User: The target is the fimbrial-type adhesion domain-containing protein from the Burkholderia cepacia complex.

Target sequence: MTPFNLSTHFHIATNPKTRISITGTQLTTTLQQNFYYTSCYNPALPPTVDLGRVAIGDLKKGNVTQQDFSLDIRCDGMNPTTKPAVKIYFAGNSPRDGMLLTGGQGQAGKAQGVGVALTDSSGVALPFAKERALRTTWTSSGADSELYRFRGKASYAASGGEIKAGRADATLTYILEYN

Starting minibinder sequence: SLKLEEKSKKNRGTIILDVKVEDGILKILLLILFTIDANGKEVEADPLLVEYDLKELKELAKKNGGNTVHKDYTIKVGDETWIQTPEIEFLPSN

Structure prediction before any mutation:
Amino acid sequence: MTPFNLSTHFHIATNPKTRISITGTQLTTTLQQNFYYTSCYNPALPPTVDLGRVAIGDLKKGNVTQQDFSLDIRCDGMNPTTKPAVKIYFAGNSPRDGMLLTGGQGQAGKAQGVGVALTDSSGVALPFAKERALRTTWTSSGADSELYRFRGKASYAASGGEIKAGRADATLTYILEYN
Amino acid sequence: SLKLEEKSKKNRGTIILDVKVEDGILKILLLILFTIDANGKEVEADPLLVEYDLKELKELAKKNGGNTVHKDYTIKVGDETWIQTPEIEFLPSN
């Protein structure tokens, strides 16, 4: 049998490429690839975080309670020995990283000048752009899956302008970046 | 309150499940991450076996003036064209 090296690329019209190197002999091949997961997703219902009630004076002073939240992430596919990065970034009505505005400002019964301050567990502002995505933490392996977790913190915060009391509800979209 | 929502993002790509050489045939078992059905819906695809005759590839490498050959495999997924390109470098015999 003729010895050979095999490497393969994958691309769609606009790049990116996945590079895989395989060294073959008559009966032996070694496969390496960077593309192991078919999907990554939160298998549970994404949480709703109760941020409590905050008086306007406490909000202005920053006297607020931070609430922890976590996202459990399951990545189906292969079980690589070296666990690839699974990253997370966010979307929503955000003027800057770490700040998410509450919905319906200007409507009757809705708060104004209020947002949700968002950090990871270390106090890093949550990114609202893919290029600043944060790494999640690998936790364990299942039979056909790998598990990751992201931990964050959320609290009400003054977002600028006049603060008016009312309901302060916000929706935070998260996007998982893998492969 | 703060409500979290997940934005679904399908990866476009393939995963190599196995590579074998049997009787001079290079066999690559590919998992295509999804395909598009007749209704335009993303659905799971069955694994695809792609085969290359190594003798033919070696002849093609010689025509290119060397030991290396590229052989594109094209996968149509909806309106997209996905391209897997094996690169095979033949080595001297030991």

Expert: Every structure and effect on binding described here comes from computation rather than experiment.

User: Can L2I/I88L/P92R be regarded as beneficial for engaging the target?

Expert: No, it is predicted to be highly detrimental. In the starting binder, Leu2 in the first strand pairs its backbone with target Val49 and rests against Ala170. Binder Ile88, in the seventh strand, lies against target Phe4 and Leu6, while the binder's loop residue Pro92 grazes target Pro3. The variant has no reliably modelled binding arrangement, so the cause is unclear. The starting design remains the current lead.

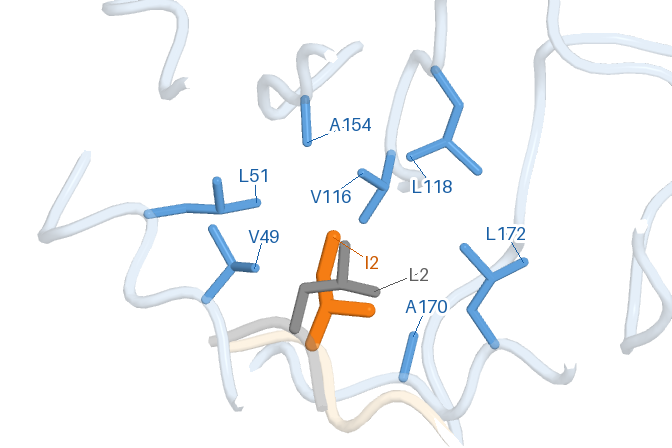
L2I near target Val49, Leu51 and Ala170, with the old side chain gray, the new one orange and target residues blue. Throughout, dashed lines are the polar contacts of just the one model drawn; a bond that most other predictions lack is treated as absent in the text.

User: Does I88L/E89K bind more tightly or more loosely than the current lead?

Expert: Much more loosely, by prediction. Binder Glu89 pairs its backbone with target Asn5 and hydrogen-bonds to it as well. Lysine reverses its charge, while leucine at position 88 reshapes the side chain facing target Phe4 and Leu6. The new contacts are uncertain. I88L is common to both steps so far, but neither isolates it.

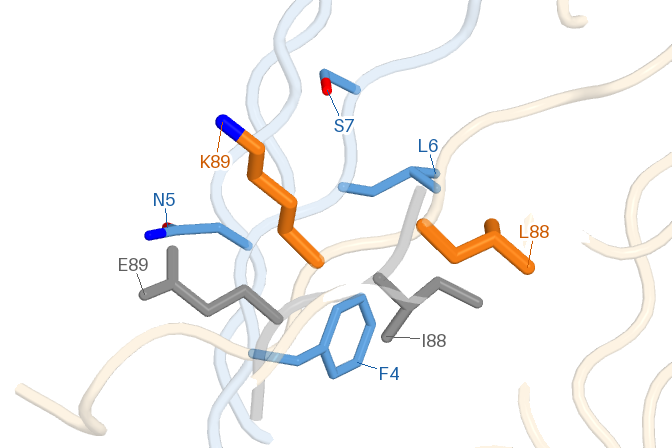
I88L/E89K beside target Phe4, Asn5, Leu6 and Ser7.

User: Would you expect V21L/E89T/S93L to help the binder engage the target?

Expert: No, it is expected to hinder engagement. In the binder's second strand, Val21 touches target Phe4, whereas Leu21 meets Met1 instead. Binder Thr89 keeps the backbone pairing with target Asn5 but loses the additional hydrogen bond, and binder Gln84 loses its bond to target Thr8. These losses may outweigh the gains, which include binder Leu93 settling against target Thr2 and Pro3, where serine made little contact.

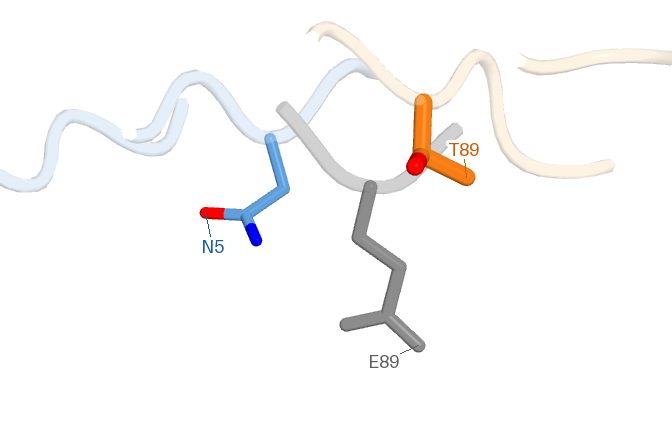
E89T beside target Asn5.

User: Should I prioritize D18K/L33F when choosing which binders to make?

Expert: No, deprioritize this variant; predicted binding falls. In the binder's second strand, Lys18 reaches target Thr30, where aspartate had no lasting contact. In the third, Leu33 lies against target Phe35 and Thr38, but its replacement finds no stable partner. Binder Asn11 also lets go of target Tyr178. The lost contacts may explain the decline, though the mutations' effects cannot be separated.

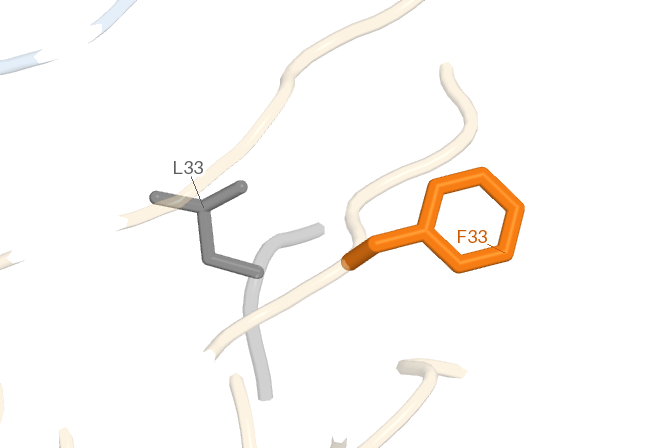
L33F, with no target residue close enough to be drawn.

User: Is L4W/E6Y/T14F beneficial for engagement?

Expert: No, it is computed to be detrimental. Binder Leu4 sits among target Pro47, Phe69, Leu71, Leu172 and Tyr174, a hydrophobic site that tryptophan might overfill. Binder Glu6 hydrogen-bonds to target Tyr174 and the Asn42 backbone, and binder Thr14 touches target Phe10. All three mutations add aromatic bulk, but without a dependable model of the variant, crowding is only a guess.

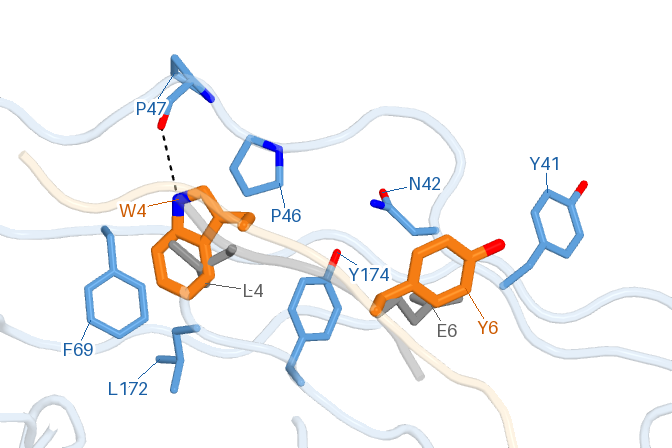
L4W/E6Y among target Tyr41, Pro47, Phe69, Leu172 and Tyr174.

User: Is binding tighter or looser with T85I/P86F?

Expert: Looser than with the current lead, the prediction says. In the binder's seventh strand, Thr85 pairs its backbone with target His9, and Pro86 skims target Leu6, Ser7 and Thr8. Removing a hydroxyl and proline's backbone constraint could alter how this strand lies, although the variant's placement is too uncertain to tell.

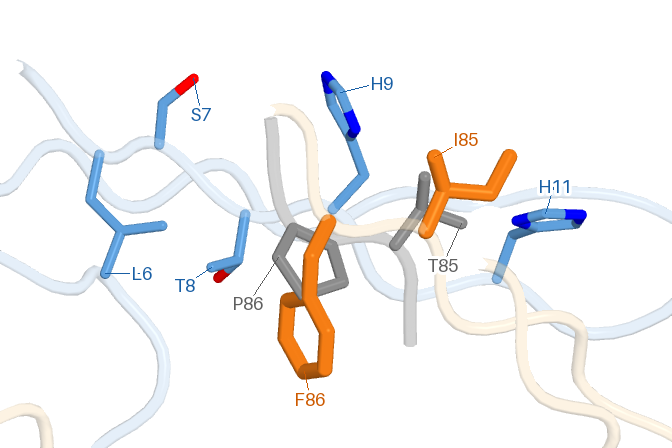
T85I/P86F alongside target Leu6, Ser7, Thr8 and His9.

User: Would L2F/R12E/E87R help the binder engage?

Expert: No, it is predicted to hinder engagement severely. Phenylalanine enlarges binder Leu2 next to target Ala170. The other mutations reverse charges at binder Arg12, which leans on target Ile12, and binder Glu87, which pairs with and hydrogen-bonds to target Ser7. No trustworthy complex emerges to show whether size or charge matters more.

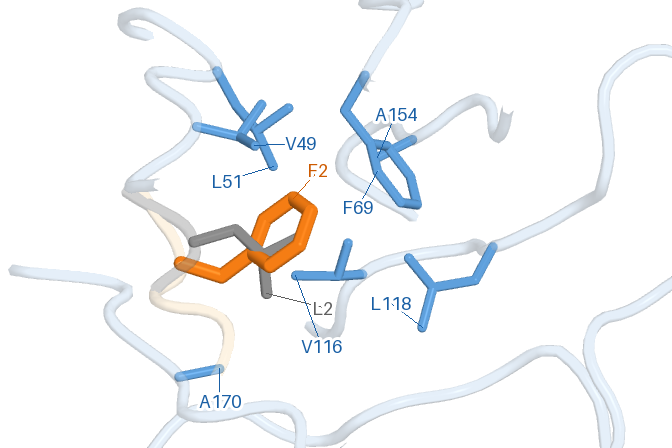
L2F among target Val49, Leu51, Phe69, Val116 and Ala170.

User: Does L2M/L4V/E6W deserve priority?

Expert: No, computed binding falls sharply. All three positions lie in the binder's first strand, which pairs with target Pro47 and Val49 on one side and Ala170, Leu172 and Tyr174 on the other. Methionine is more flexible than leucine, valine may underfill the hydrophobic site, and tryptophan lacks glutamate's hydrogen-bond acceptors. These remain possibilities, as the new contacts are unresolved.

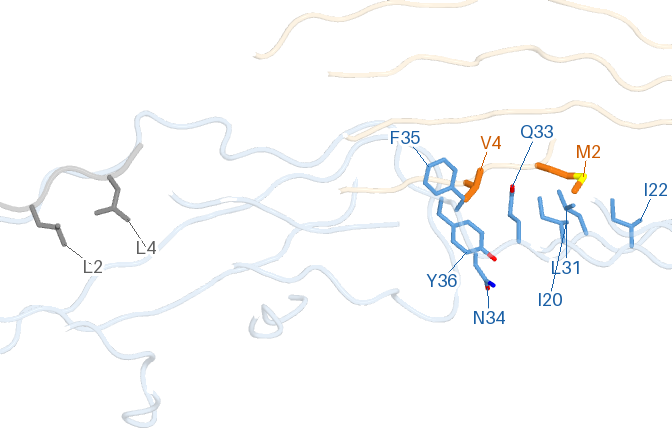
L2M/L4V overlaid on the earlier design's pose, with target Ile20, Ile22, Leu31 and Phe35.

User: Can L2Y/L33A be counted as beneficial?

Expert: No, it is modelled as very detrimental. Tyrosine puts a large ring and a hydroxyl where binder Leu2 meets target Ala170. Alanine removes most of the side chain that binder Leu33 lays against target Phe35 and Thr38. Either could spoil hydrophobic packing, but the variant cannot be placed with confidence.

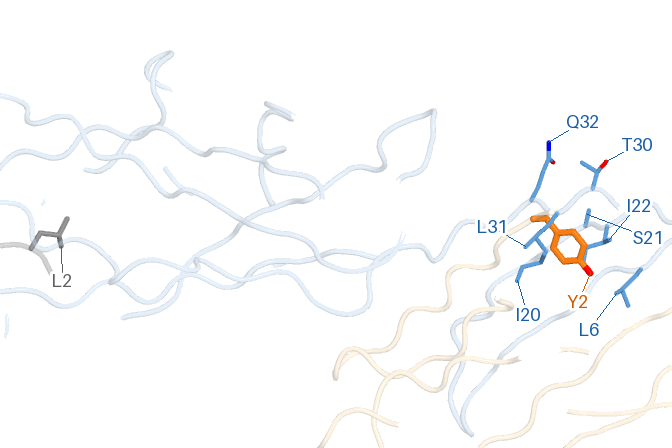
L2Y overlaid on the earlier design's pose, with target Leu6, Ile20, Ile22 and Leu31.

User: Does E6P/L31E tighten or loosen binding?

Expert: It loosens predicted binding greatly. Proline removes the side chain that binder Glu6 sets against target Tyr41 and Tyr174, and it generally suits strands poorly. Binder Leu31, in the third strand, only brushes target Thr38, and glutamate adds a charge there. A disrupted first strand is plausible, though no reliable structure supports it.

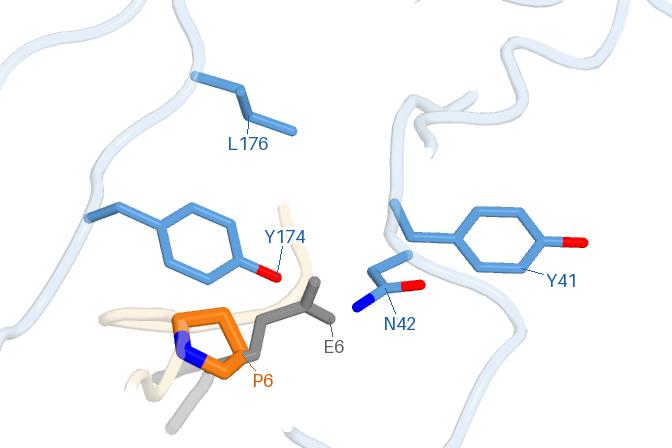
E6P near target Tyr41, Asn42, Tyr174 and Leu176.

User: Do you expect K3R/K7M to help?

Expert: No, the prediction is that it hinders engagement. Binder Lys3 pairs its backbone with target Ala170 and Leu172. Binder Lys7, in the following loop, does so with target Tyr174 and also touches Ile175. Arginine keeps the charge, and both replacements could in principle keep the backbone bonds, so these contacts do not explain the loss. The variant's own contacts are uncertain.

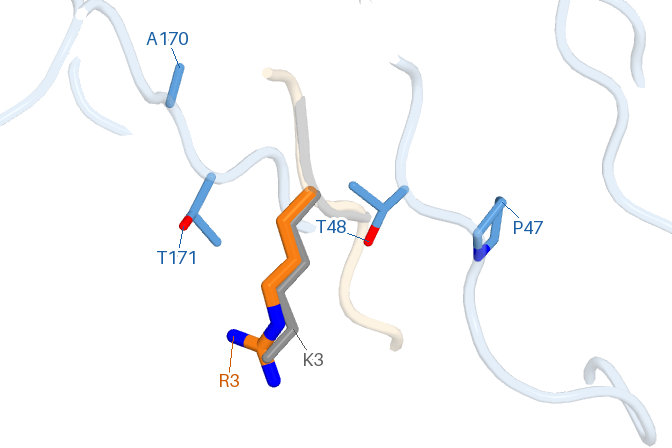
K3R near target Pro47, Thr48, Ala170 and Thr171.

User: Should I put S1Q/E89H high on my list?

Expert: No, move it down; expected binding falls. Binder Ser1 sits in a hydrogen-bond network with target Tyr156, Ala168, Asp169 and Ala170, which the longer glutamine may fit less well. Histidine at binder position 89 could disturb the bond to target Asn5. The modelled complex is too doubtful to settle either idea.

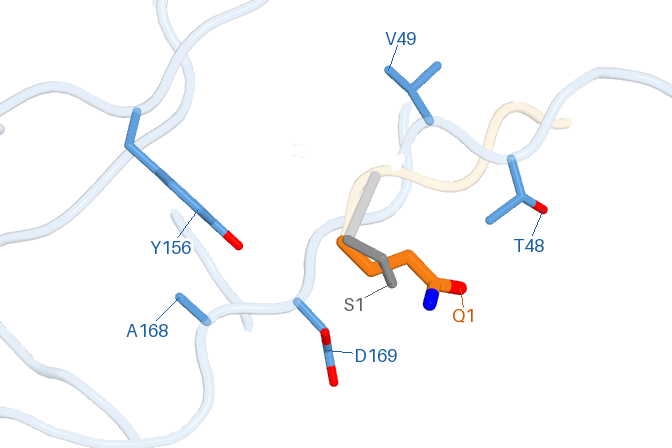
S1Q near target Tyr156, Ala168 and Asp169.

User: Would N11L/I15V/W82F be beneficial?

Expert: No, it is predicted to be strongly detrimental. The binder's loop residue Asn11 hydrogen-bonds to the backbone of target Tyr178, which a leucine side chain cannot do. Binder Ile15 contacts a target patch including Phe35, Tyr36 and Tyr37, and binder Trp82 covers target Phe10 and Ile12. Shrinking both may leave hydrophobic surface exposed, but where this variant sits is unclear.

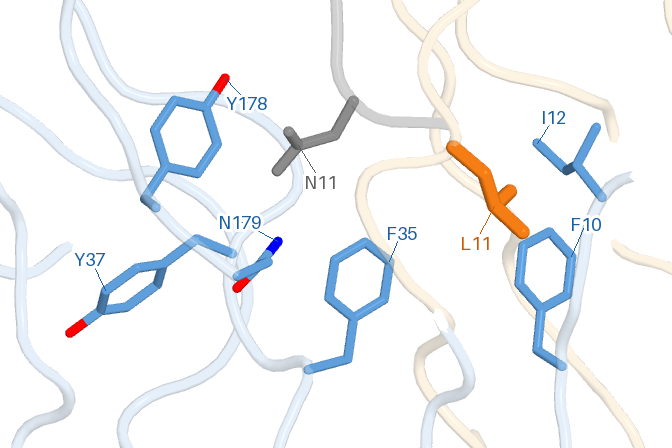
N11L with target Phe35, Tyr37 and Tyr178.

User: Does K58R/I83E/F90H hold the target more tightly or more loosely?

Expert: Far more loosely, as computed. Binder Ile83 pairs with target His11 and rests against it, and glutamate is both more polar and less suited to a strand. The binder's helical Lys58 scarcely reaches target Thr2, and its Phe90 only skirts target Thr2 through Phe4. With no credible arrangement for the variant, no single mutation can be blamed. The starting design is still the current lead.

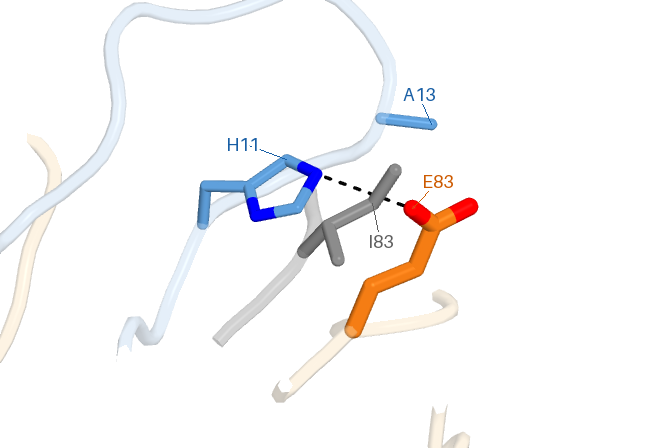
I83E beside target His11 and Ala13.

User: Would you expect D18K/Q84W to help engagement?

Expert: Yes, it is predicted to help greatly, and this variant becomes the current lead. Binder Gln84 hydrogen-bonds to target Thr8. Tryptophan keeps a bond there and adds packing against target Phe10, so its large ring, with a hydrogen-bond donor, seems suited to this partly polar, partly aromatic surface. Binder Lys18 only grazes target Thr29 and Thr30, where aspartate had no regular partner.

The binder's second strand also changes its contacts: Gly13 pairs with target Phe35, Thr14 meets target Gln32, and Arg12 moves from target Ile12 to Tyr36. Binder Asn11 releases target Tyr178. Since D18K also appeared in a losing step, Q84W is a tempting explanation, but it is not tested alone.

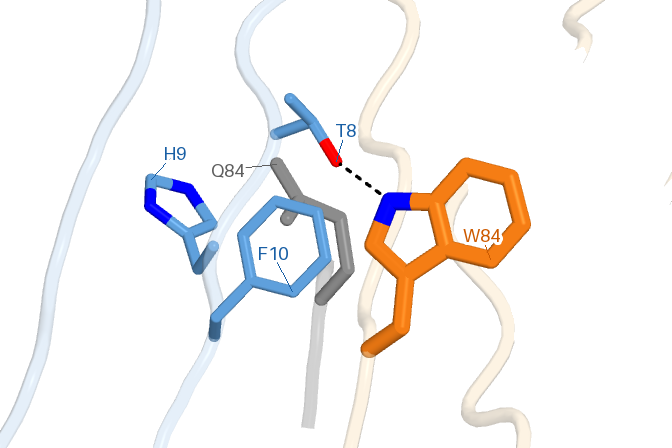
Q84W beside target Thr8, His9 and Phe10.

User: Should I prioritize I32K/L33F/N64Q?

Expert: Yes, predicted binding rises, and all three mutations join the current lead. Binder Leu33 now touches only target Phe35, whereas phenylalanine reaches both Phe10 and Phe35, plausibly completing an aromatic cluster. Binder positions 32, in the third strand, and 64, in the helix, have no persistent target contact before or after.

L33F found no partner in the earlier step, which suggests that its fit depends on its surroundings, perhaps including binder Trp84 against the same target Phe10. Its companion mutations may also contribute indirectly.

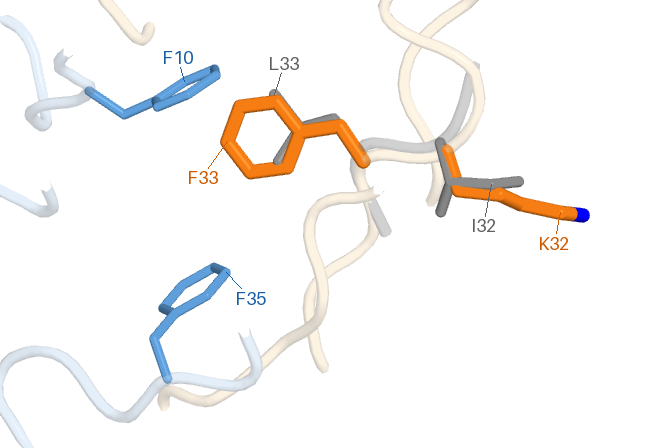
L33F/I32K with target Phe10 and Phe35.

User: Can L31Q/V43A be regarded as beneficial?

Expert: Yes, it is computed to be beneficial, and both mutations are carried forward. Neither position, in the binder's third and fourth strands, holds a target contact in either form, so direct contacts do not explain the gain. Elsewhere, binder Ser8 now touches target Leu176 and hydrogen-bonds to its backbone, and the backbone of binder Asn11 bonds to target Ser39. Binder Leu2 and Trp82 give up some packing. The loop after the first strand may simply settle better.

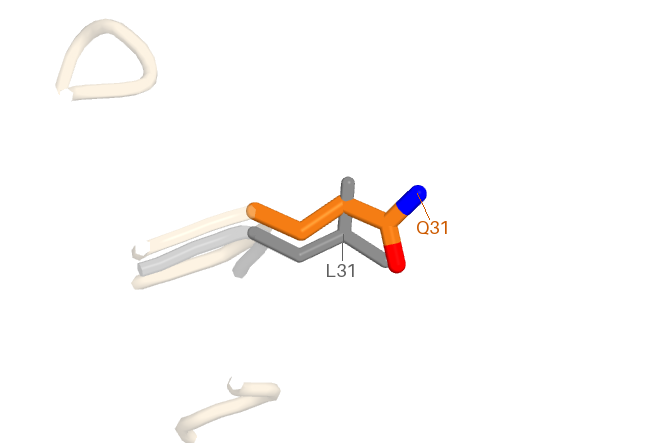
L31Q, with no target residue near enough to be drawn.

User: Does E6R/L54V/L91I bind more tightly or more loosely than the current lead?

Expert: Much more loosely in the prediction, so the current lead stays. Binder Arg6 bonds to the backbone of target Cys40 and lies against Tyr174 and Leu176, but gives up glutamate's hydrogen bonds to target Asn42 and Tyr174 and its contact with Tyr41. Binder Ser8 loses its hold on target Leu176, possibly displaced by the arginine. The binder's helical Val54 still touches target Phe4, while its loop residue Ile91 keeps target Pro3 and Phe4 but loses Asn5. The largest contact changes surround position 6, though this step does not isolate it.

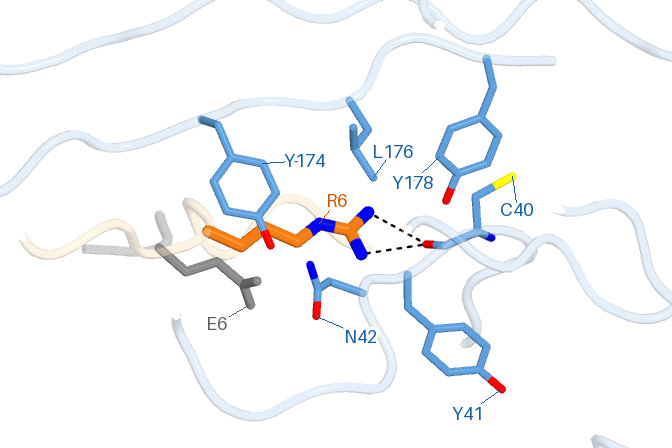
E6R among target Cys40, Tyr41, Asn42, Tyr174 and Leu176.

User: Which design is best overall?

Expert: The one carrying D18K/L31Q/I32K/L33F/V43A/N64Q/Q84W. It is predicted to bind far better than the starting design, and its interface is modelled with confidence.

Final sequence: SLKLEEKSKKNRGTIILKVKVEDGILKILLQKFFTIDANGKEAEADPLLVEYDLKELKELAKKQGGNTVHKDYTIKVGDETWIWTPEIEFLPSN

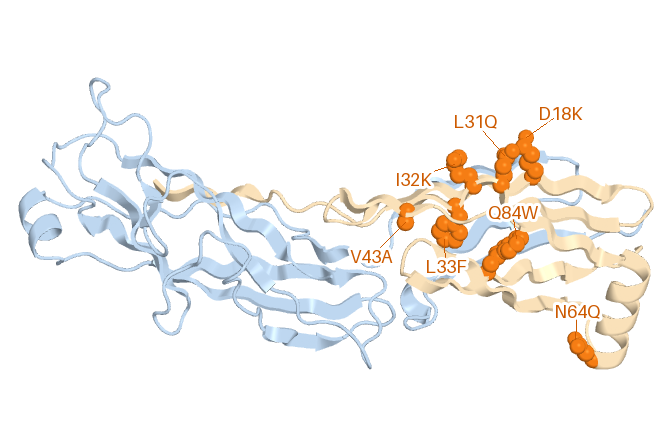
The whole final complex, with the target pale blue, the binder pale orange and side chains that differ from the start as orange spheres.

User: What does this target want from a binder?

Expert: The predictions favor extensive backbone pairing between strands. Binder residues 1 to 7 run along target Ala168 to Tyr174, binder residues 13 to 19 along target Thr29 to Phe35, and binder residues 81 to 91 along target Pro3 to Ala13.

In the binder's first strand, they favor keeping a small polar Ser1, leucines at positions 2 and 4 for the hydrophobic sites, and Glu6 for hydrogen bonds to target Asn42 and Tyr174. Around target Phe10 and Phe35, they favor the binder's aromatic Phe33, Trp82 and Trp84 together with Ile15. Target Phe4 and Leu6 are covered by hydrophobic binder residues such as Val21, Ile88 and Leu91, with binder Glu89 bonding to target Asn5.

They argue against reshaping binder positions 2, 4 and 88 or replacing Glu6 or Glu89, since every variant doing so fares worse. All these mutations come in combinations, however, so each preference is an inference, and a side chain from a losing variant may still fit once its neighbors change.